# Fitting a minibinder to a strand and loop of Cas6

The surface in question, on the CRISPR-associated endoribonuclease Cas6 2 of Methanocaldococcus jannaschii, comprised a stretch of β-sheet, part of a helix and a loop rich in aromatic and acidic residues. Every structure and binding outcome described here was computed, not measured.

Target sequence: MRLKLSLTPKQDFSFDKINKHTIQGFIYSLLKDTEFGEMHNQPRFKFWCFSDIFPPNDFVKGEDKYLLISSPREEFINVLYERLDNLEEVNLNNFKFEVSELKKFDLKVKNKFITGSPIVLYKDKDRGEYIKFYDDDFDLMFFVQRLQDNAVKKYKAFYNEEPVLNGFIFDRISPRVRNGRVDVYVRIAKKGREFLVVGTTWKLLEKIKIRKEERKFYKFIMDCGLGEKNSLGFGFINPIK

Starting binder: MKKLKITFEKSPDGKHIRVRINGLSLIFEMSNEALRFIKALIRNSSSDSSDSSDDSDDLDFDL

Co-folded model of the target and the binder:
């Protein structure tokens, strides 16, 4: 299930003042006195994801921005919708916004996707090493295998069953190439400390044919997100025609 | 010895190139940037190993 949140800035400010940790903190603040209130402190999959803020430019007073939020847990989206529906004003990092639109919706399974936020995968989690396309040791088949293994592991944790998946998770992929690069660096600011998360963005992630028995798996990844750090706003995917 | 099979196909209109690696298709719009990226990708993807013994049971716990 998905939620569209549209926000109208009440003042002008730079795009970099609102990072993904700011958005995550805001969402958890709405969930504090709910069954989801302790979720961010648990060493478990969170099973929710959010997109980048669109359009990806500076905030201008009166000009709307939006983001999408998803979860395979319908109740997570329902509770979040109810908390946001009661708000006329939102504060993100001491910047004020009006809620101009709030929509809850669900999408049917489709076989083609684009990224709405970068996909993150570890090469070595213990060392904090991300898979980067520009590294001399980059291995595309390793990337695809890690993408699939992560998605399968999340599915198994959520449903307590093996997913049905024949062949590759995607058969055709097309990366977003900008200035000769695929890797996207995202700055995360937390308590005066900054660090970089590295991900990739994609113009196309396609499974040519999704069999009936595979639909549950693809519906799950649509709602859960791909790769690591979904609840920090990475790996959000949008279905396309 | 396993061989890495890489094939290239240009779209009929010349606007796209498909790179196939072990049945996976990468599709790019034709540009000098895409060709540079494809060259780097091939250099780095020449490995025959697709060993998946590395278990992804490491969980990413967001704060």
């Amino acid at each position: 299930m998905r939620l569209k949140l549209s926000l109208t800035p009440k003042q002008d400010f730079s795009f970099d003042k609102i990072n993904k940790h700011t958005i995550q903190g805001f969402i958890y603040s709405l969930l504090k006195d709910t069954e989801f209130g302790e979720m961010h402190n648990q060493p478990r999959f969170k099973f929710w994801c959010f997109s980048d803020i669109f359009p990806p430019n500076d905030f201008v007073k009166g000009e709307d921005k939006y983001l999408l939020i998803s979860s395979p847990r319908e109740e997570f989206i329902n509770v979040l919708y109810e908390r946001l529906d009661n708000l006329e004003e939102v504060n993100l990092n001491n910047f004020k916004f009006e809620v101009s639109e709030l929509k809850k919706f669900d999408l049917k399974v489709k076989n083609k996707f684009i990224t709405g936020s970068p996909i993150v995968l570890y090469k070595d989690k213990d060392r904090g090493e991300y898979i980067k396309f520009y590294d001399d040791d980059f291995d595309l088949m390793f990337f695809v295998q890690r993408l699939q293994d992560n998605a399968v592991k999340k599915y198994k944790a959520f449903y307590n069953e093996e997913p049905v998946l024949n062949g590759f998770i995607f058969d055709r992929i097309s990366p977003r190439v900008r200035n000769g690069r695929v890797d996207v660096y995202v700055r995360i600011a937390k308590k005066g400390r900054e660090f970089l998360v590295v991900g990739t963005t994609w113009k196309l992630l396609e499974k040519i044919k999704i069999r009936k028995e595979e639909r549950k798996f693809y519906k799950f990844i649509m709602d859960c997100g791909l790769g690591e750090k979904n609840s920090l706003g990475f790996g959000f995917i949008n279905p396309i025609k | 010895m396993k061989k890495l099979k890489i094939t290239f196909e240009k779209s009929p209109d010349g606007k796209h190139i498909r790179v196939r690696i072990n049945g996976l298709s990468l599709i790019f719009e034709m540009s000098n940037e895409a060709l540079r990226f494809i060259k780097a990708l091939i250099r780095n993807s020449s490995s025959d190993s697709s060993d998946s013994s590395d278990d992804s049971d490491d969980l990413d716990f967001d704060l």

This 63-residue minibinder, which could not be placed on the target with confidence, was the first template, meaning the best design so far and the parent of the next candidate.

## L26F+F28L+A40K

Following L26F+F28L+A40K, the complex showed greatly improved predicted binding, and this candidate became the template. On the binder's third strand, F26 nestled among target F133, L140, I173, P175 and W202, while L28 rested on target P175. From the binder's helix, K40 hydrogen-bonded to the backbone of target F133, Y134 and D135 and lay against D135 and D136. A phenyl ring suits such a hydrophobic pocket, and lysine an acidic loop, but the three mutations' contributions could not be separated.

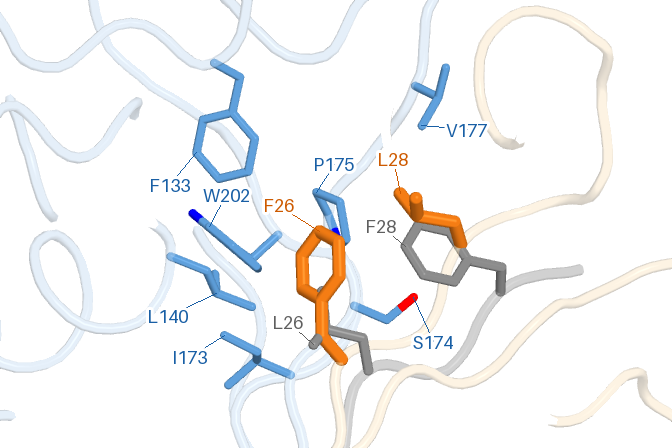
L26F and F28L near target F133, I173, P175 and W202, with old side chains in gray, new ones in orange and target residues in blue. Only one of the repeated predictions is pictured each time, with dashes for its possible hydrogen bonds; the discussion ignores those that don't recur across predictions.

## I21L+S25F+F26M

Grafting I21L+S25F+F26M onto the template greatly loosened its predicted grip. M26 no longer reached target P175 or W202, suggesting that methionine filled the pocket less well. F25 kept serine's backbone hydrogen bonds to target D171 and I173, and L21, on the second strand, touched target L140 as well as M141. The template stayed.

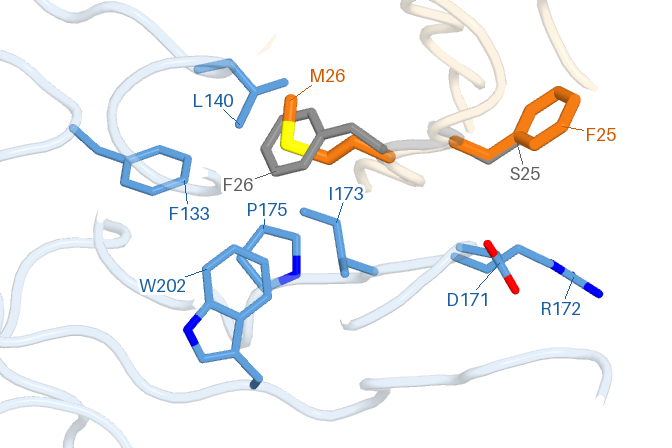
F26M and S25F with target F133, R172, I173, P175 and W202.

## L24I+F37I+L63F

The L24I+F37I+L63F variant lost predicted affinity and was dropped. In a shifted pose, third-strand residue 24 traded target L140 and I173 for M141 and V144, perhaps because a β-branched side chain fitted differently. In the helix, I37 kept target F133 but lost F138, while the terminal F63 made a backbone hydrogen bond to target K190.

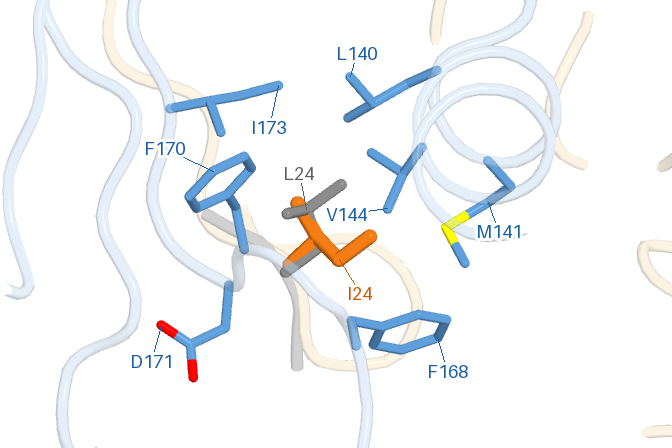
L24I among target L140, M141, V144, F168 and I173.

## R18W+S25W+N44M

As a variant of the template, R18W+S25W+N44M was a weaker predicted binder and was set aside. The helix residue N44 had hydrogen-bonded to the backbone of target D136 and F138; methionine, lacking the amide, merely leaned on F138 and D139. Binder K40 also lost its bonds to target F133 and Y134, so a poorer hold on that loop was a likely cause. W18 removed a like charge near target R172 but found no stable partner, and W25 reproduced serine's contacts.

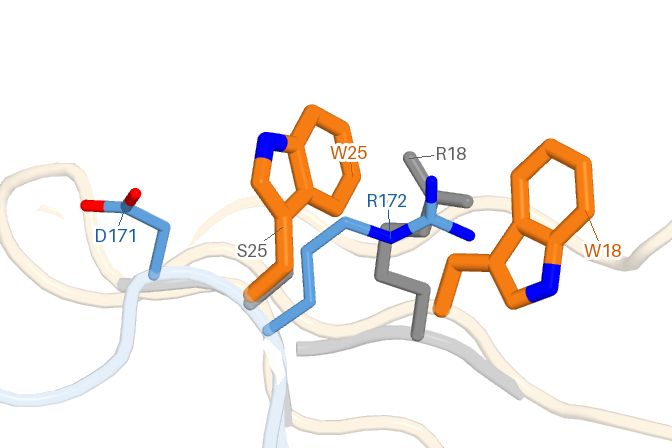
S25W and R18W beside target D171 and R172.

## I21V+R43N

According to the prediction, I21V+R43N made the binder worse at holding the target, and neither mutation was kept. The local contacts did not explain this: V21 still touched target M141, and helix position 43 had no lasting contact before or after. The effect may have been indirect, since binder K40 lost its bond to target F133 and binder L41 left target L140.

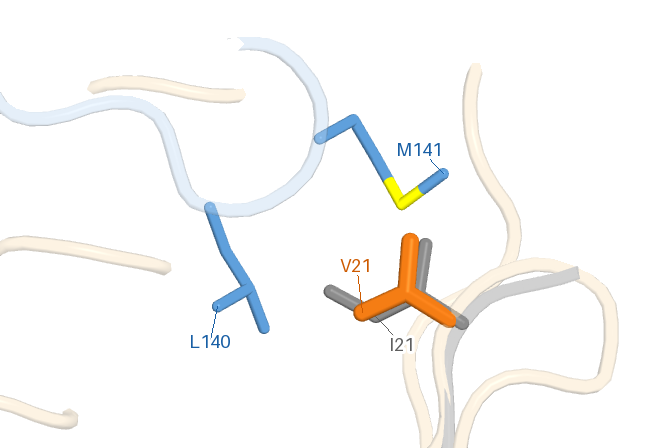
I21V next to target L140 and M141.

## N32D+F37L+D54I

Following N32D+F37L+D54I, the complex showed improved predicted binding, and all three mutations entered the template. The pose shifted, but neither helix position 32 nor tail position 54 had a persistent contact, old or new. L37 kept target F133 and lost F138, just as isoleucine had in a weaker candidate, so the contacts left the gain unexplained.

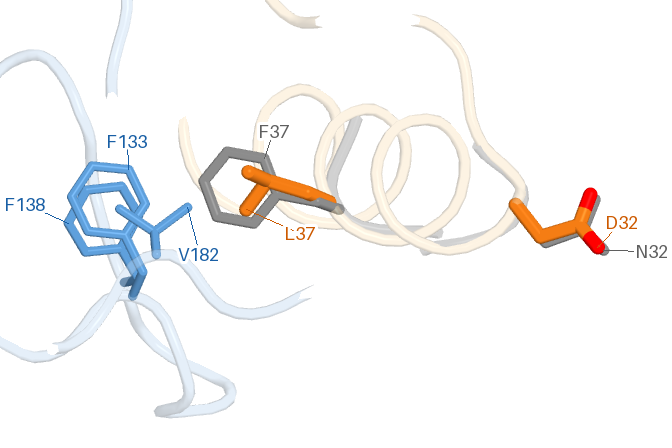
F37L and N32D with target F133, F138 and V182.

## N22A

Grafting N22A onto the template slightly improved its predicted grip, and it was carried forward. In the loop between the second and third strands, alanine only grazed target F168, as asparagine had. Binder R43 gained a hydrogen bond to the backbone of target D136, hinting at an indirect benefit.

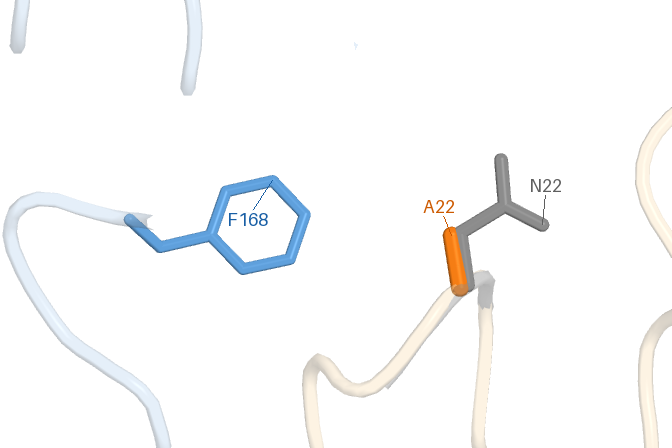
N22A near target F168.

## F26V+S56Y+D60L

The F26V+S56Y+D60L variant lost predicted affinity and was discarded. V26 retained target L140 and I173 but lost F133, P175 and W202, plausibly being too small to span the pocket. The pose also moved, and in the tail Y56 and L60 gave up a glancing contact with target K153 and a backbone bond to target K46, respectively.

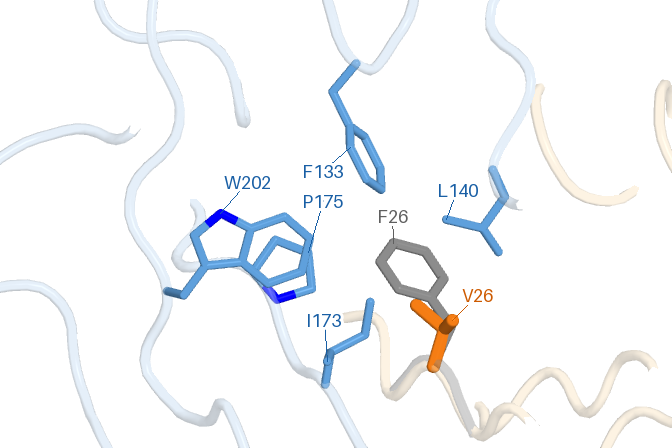
F26V among target F133, L140, I173, P175 and W202.

## S49D+L59G+D60L

The S49D+L59G+D60L candidate was predicted to bind about as well as the template, which was retained. In a shifted pose, D49 let go of target F142, G59 lost target P43 and K125, and L60 settled against target H21, I188, K190 and F195. So much rearrangement to so little effect suggested that the tail's contacts were interchangeable or unimportant.

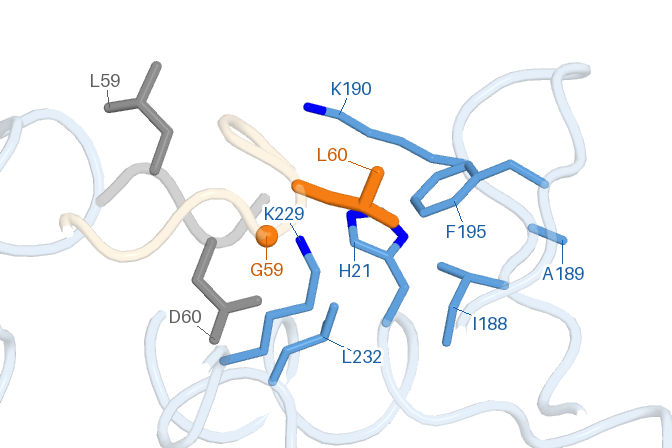
D60L and L59G with target H21, I188, K190, F195, K229 and L232, the old binder laid onto the new pose.

## L41I+S45N

According to the prediction, L41I+S45N made the binder slightly better at holding the target, giving a new template. In the helix, I41 kept leucine's contacts with target F138 and L140, while N45 brushed target D139, L140 and M141, where serine had made no regular contact. Either change, or the accompanying shift in pose, could have supplied the small gain.

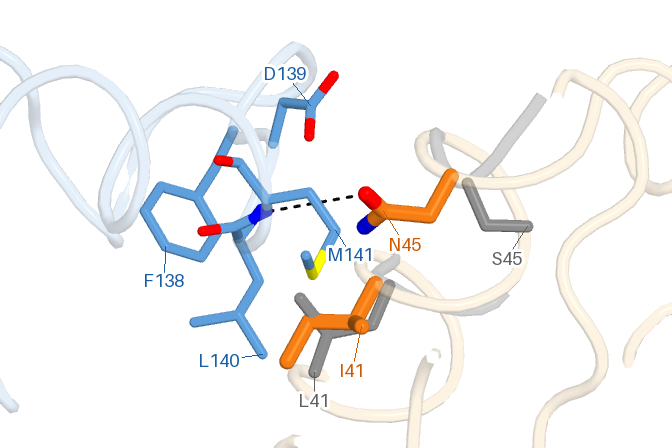
L41I and S45N beside target F138, D139, L140 and M141.

## G23W+F26Y

Following G23W+F26Y, the complex showed severely impaired predicted binding, and the template stood. Y26 touched the same pocket residues as phenylalanine, and the loop residue W23 lay against target M141, V144 and F168, but binder L24 lost target F168 and D171. Burying the tyrosine hydroxyl may have been costly, or replacing glycine may have strained the turn and displaced L24.

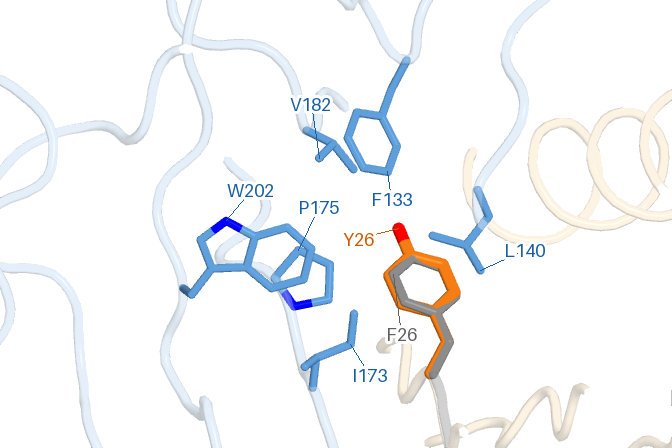
F26Y among target F133, L140, I173, P175, V182 and W202.

## G23Y+S25E+N44R

Grafting G23Y+S25E+N44R onto the template loosened its predicted grip, so it went no further. The pose shifted, and salt bridges formed from E25 to target R172 and from R44 to target D139. However, position 44 again lost its bonds to the target backbone, and with Y23 against target F168, binder L24 again lost target D171. The new charge pairs apparently did not compensate.

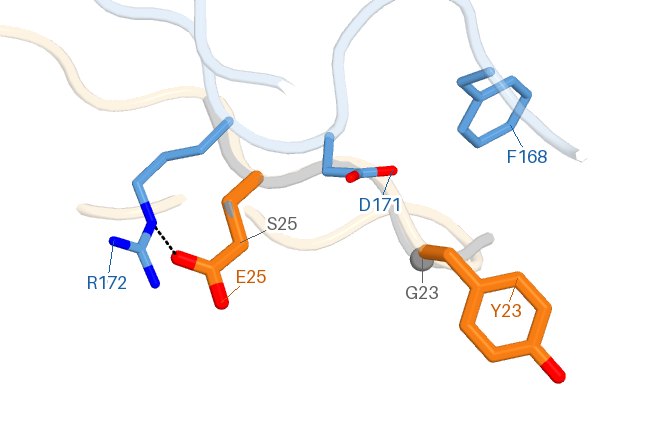
S25E and G23Y with target F168, D171 and R172.

## D58A

The D58A variant roughly kept its predicted affinity and was not adopted. Neither side chain at this tail position engaged the target consistently, which fitted the neutral result.

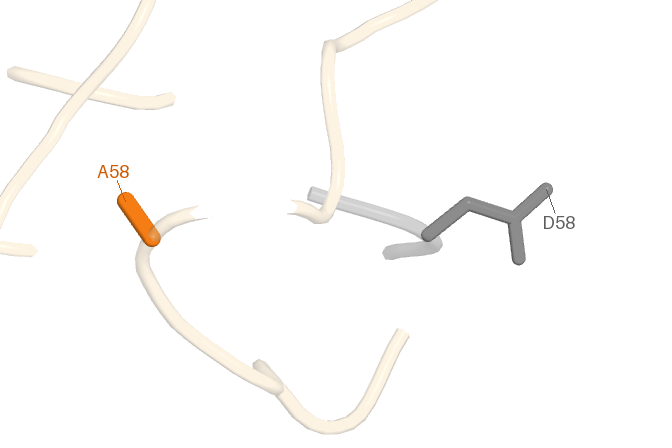
D58A, with the old binder laid onto the new pose and no target residue near enough to draw.

## E33S

As a variant of the template, E33S was about equally effective in predicted binding and was not kept. The pose shifted, but serine sat against target G180 as glutamate had, suggesting that this helix position did not need a charge.

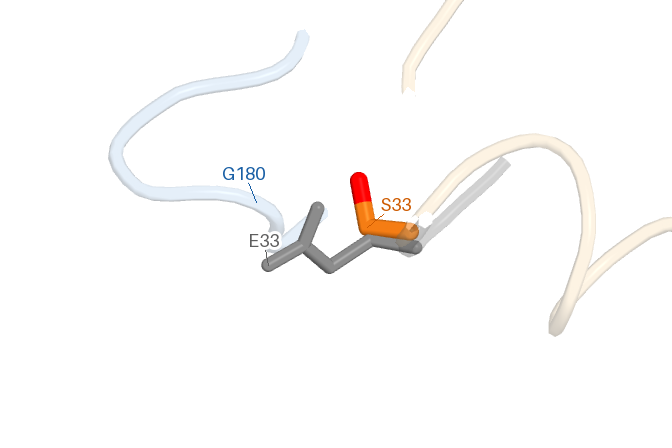
E33S beside target G180.

## E33N

According to the prediction, E33N made the binder no clearly better or worse at holding the target, leaving the template unchanged. Asparagine also preserved the contact with target G180. In the shifted pose, new tail contacts, including a salt bridge from binder D51 to target R146, brought no evident benefit.

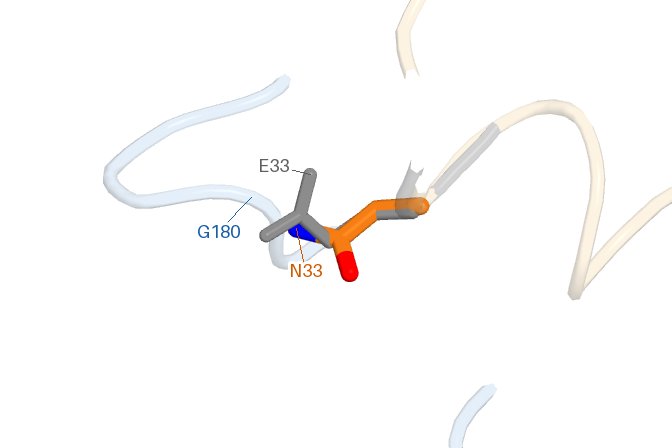
E33N beside target G180.

## N22A+L26F+F28L+N32D+F37L+A40K+L41I+S45N+D54I

The best design was the template established by L41I+S45N. It was predicted to bind far better than the start, with moderate confidence in the modelled interface.

Final binder: MKKLKITFEKSPDGKHIRVRIAGLSFILEMSDEALRLIKKIIRNNSSDSSDSSIDSDDLDFDL

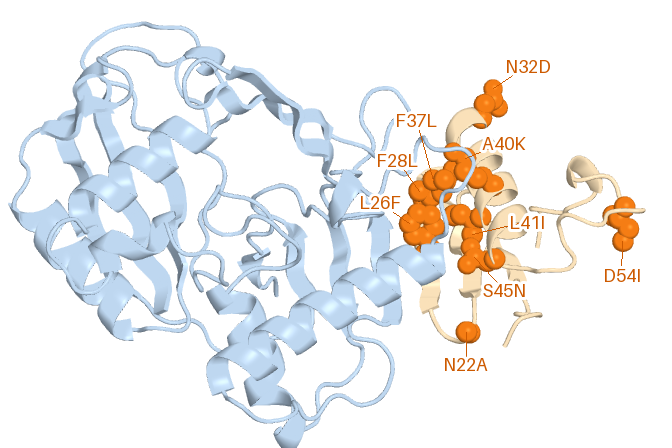
The final complex, with the target in pale blue, the binder in pale orange and side chains that differ from the start as orange spheres.

The predictions favored a binder that held this target with a strand and a helix, although most mutations were tested in groups, so individual preferences remained inferences. Along the strand, S25 and I27 paired backbone to backbone with the target's D171–I173 segment, and E29 formed a salt bridge with target K203. Phenylalanine at 26, flanked by leucines at 24 and 28, filled the hydrophobic pocket, while I21 on the neighboring strand covered target M141.

On the helix, the predictions favored aliphatic side chains at 37 and 41, against target F133, F138 and L140, together with hydrogen-bond donors, K40, R43 and N44, facing the backbone of the target's acidic loop. They disfavored candidates with a smaller, more flexible or hydroxylated residue at binder position 26, an aromatic in place of G23, a larger residue at 25, or a replacement for I21, L24 or N44. Position 33 and the tail appeared tolerant, and extra salt bridges or tail contacts were no guarantee of better predicted binding.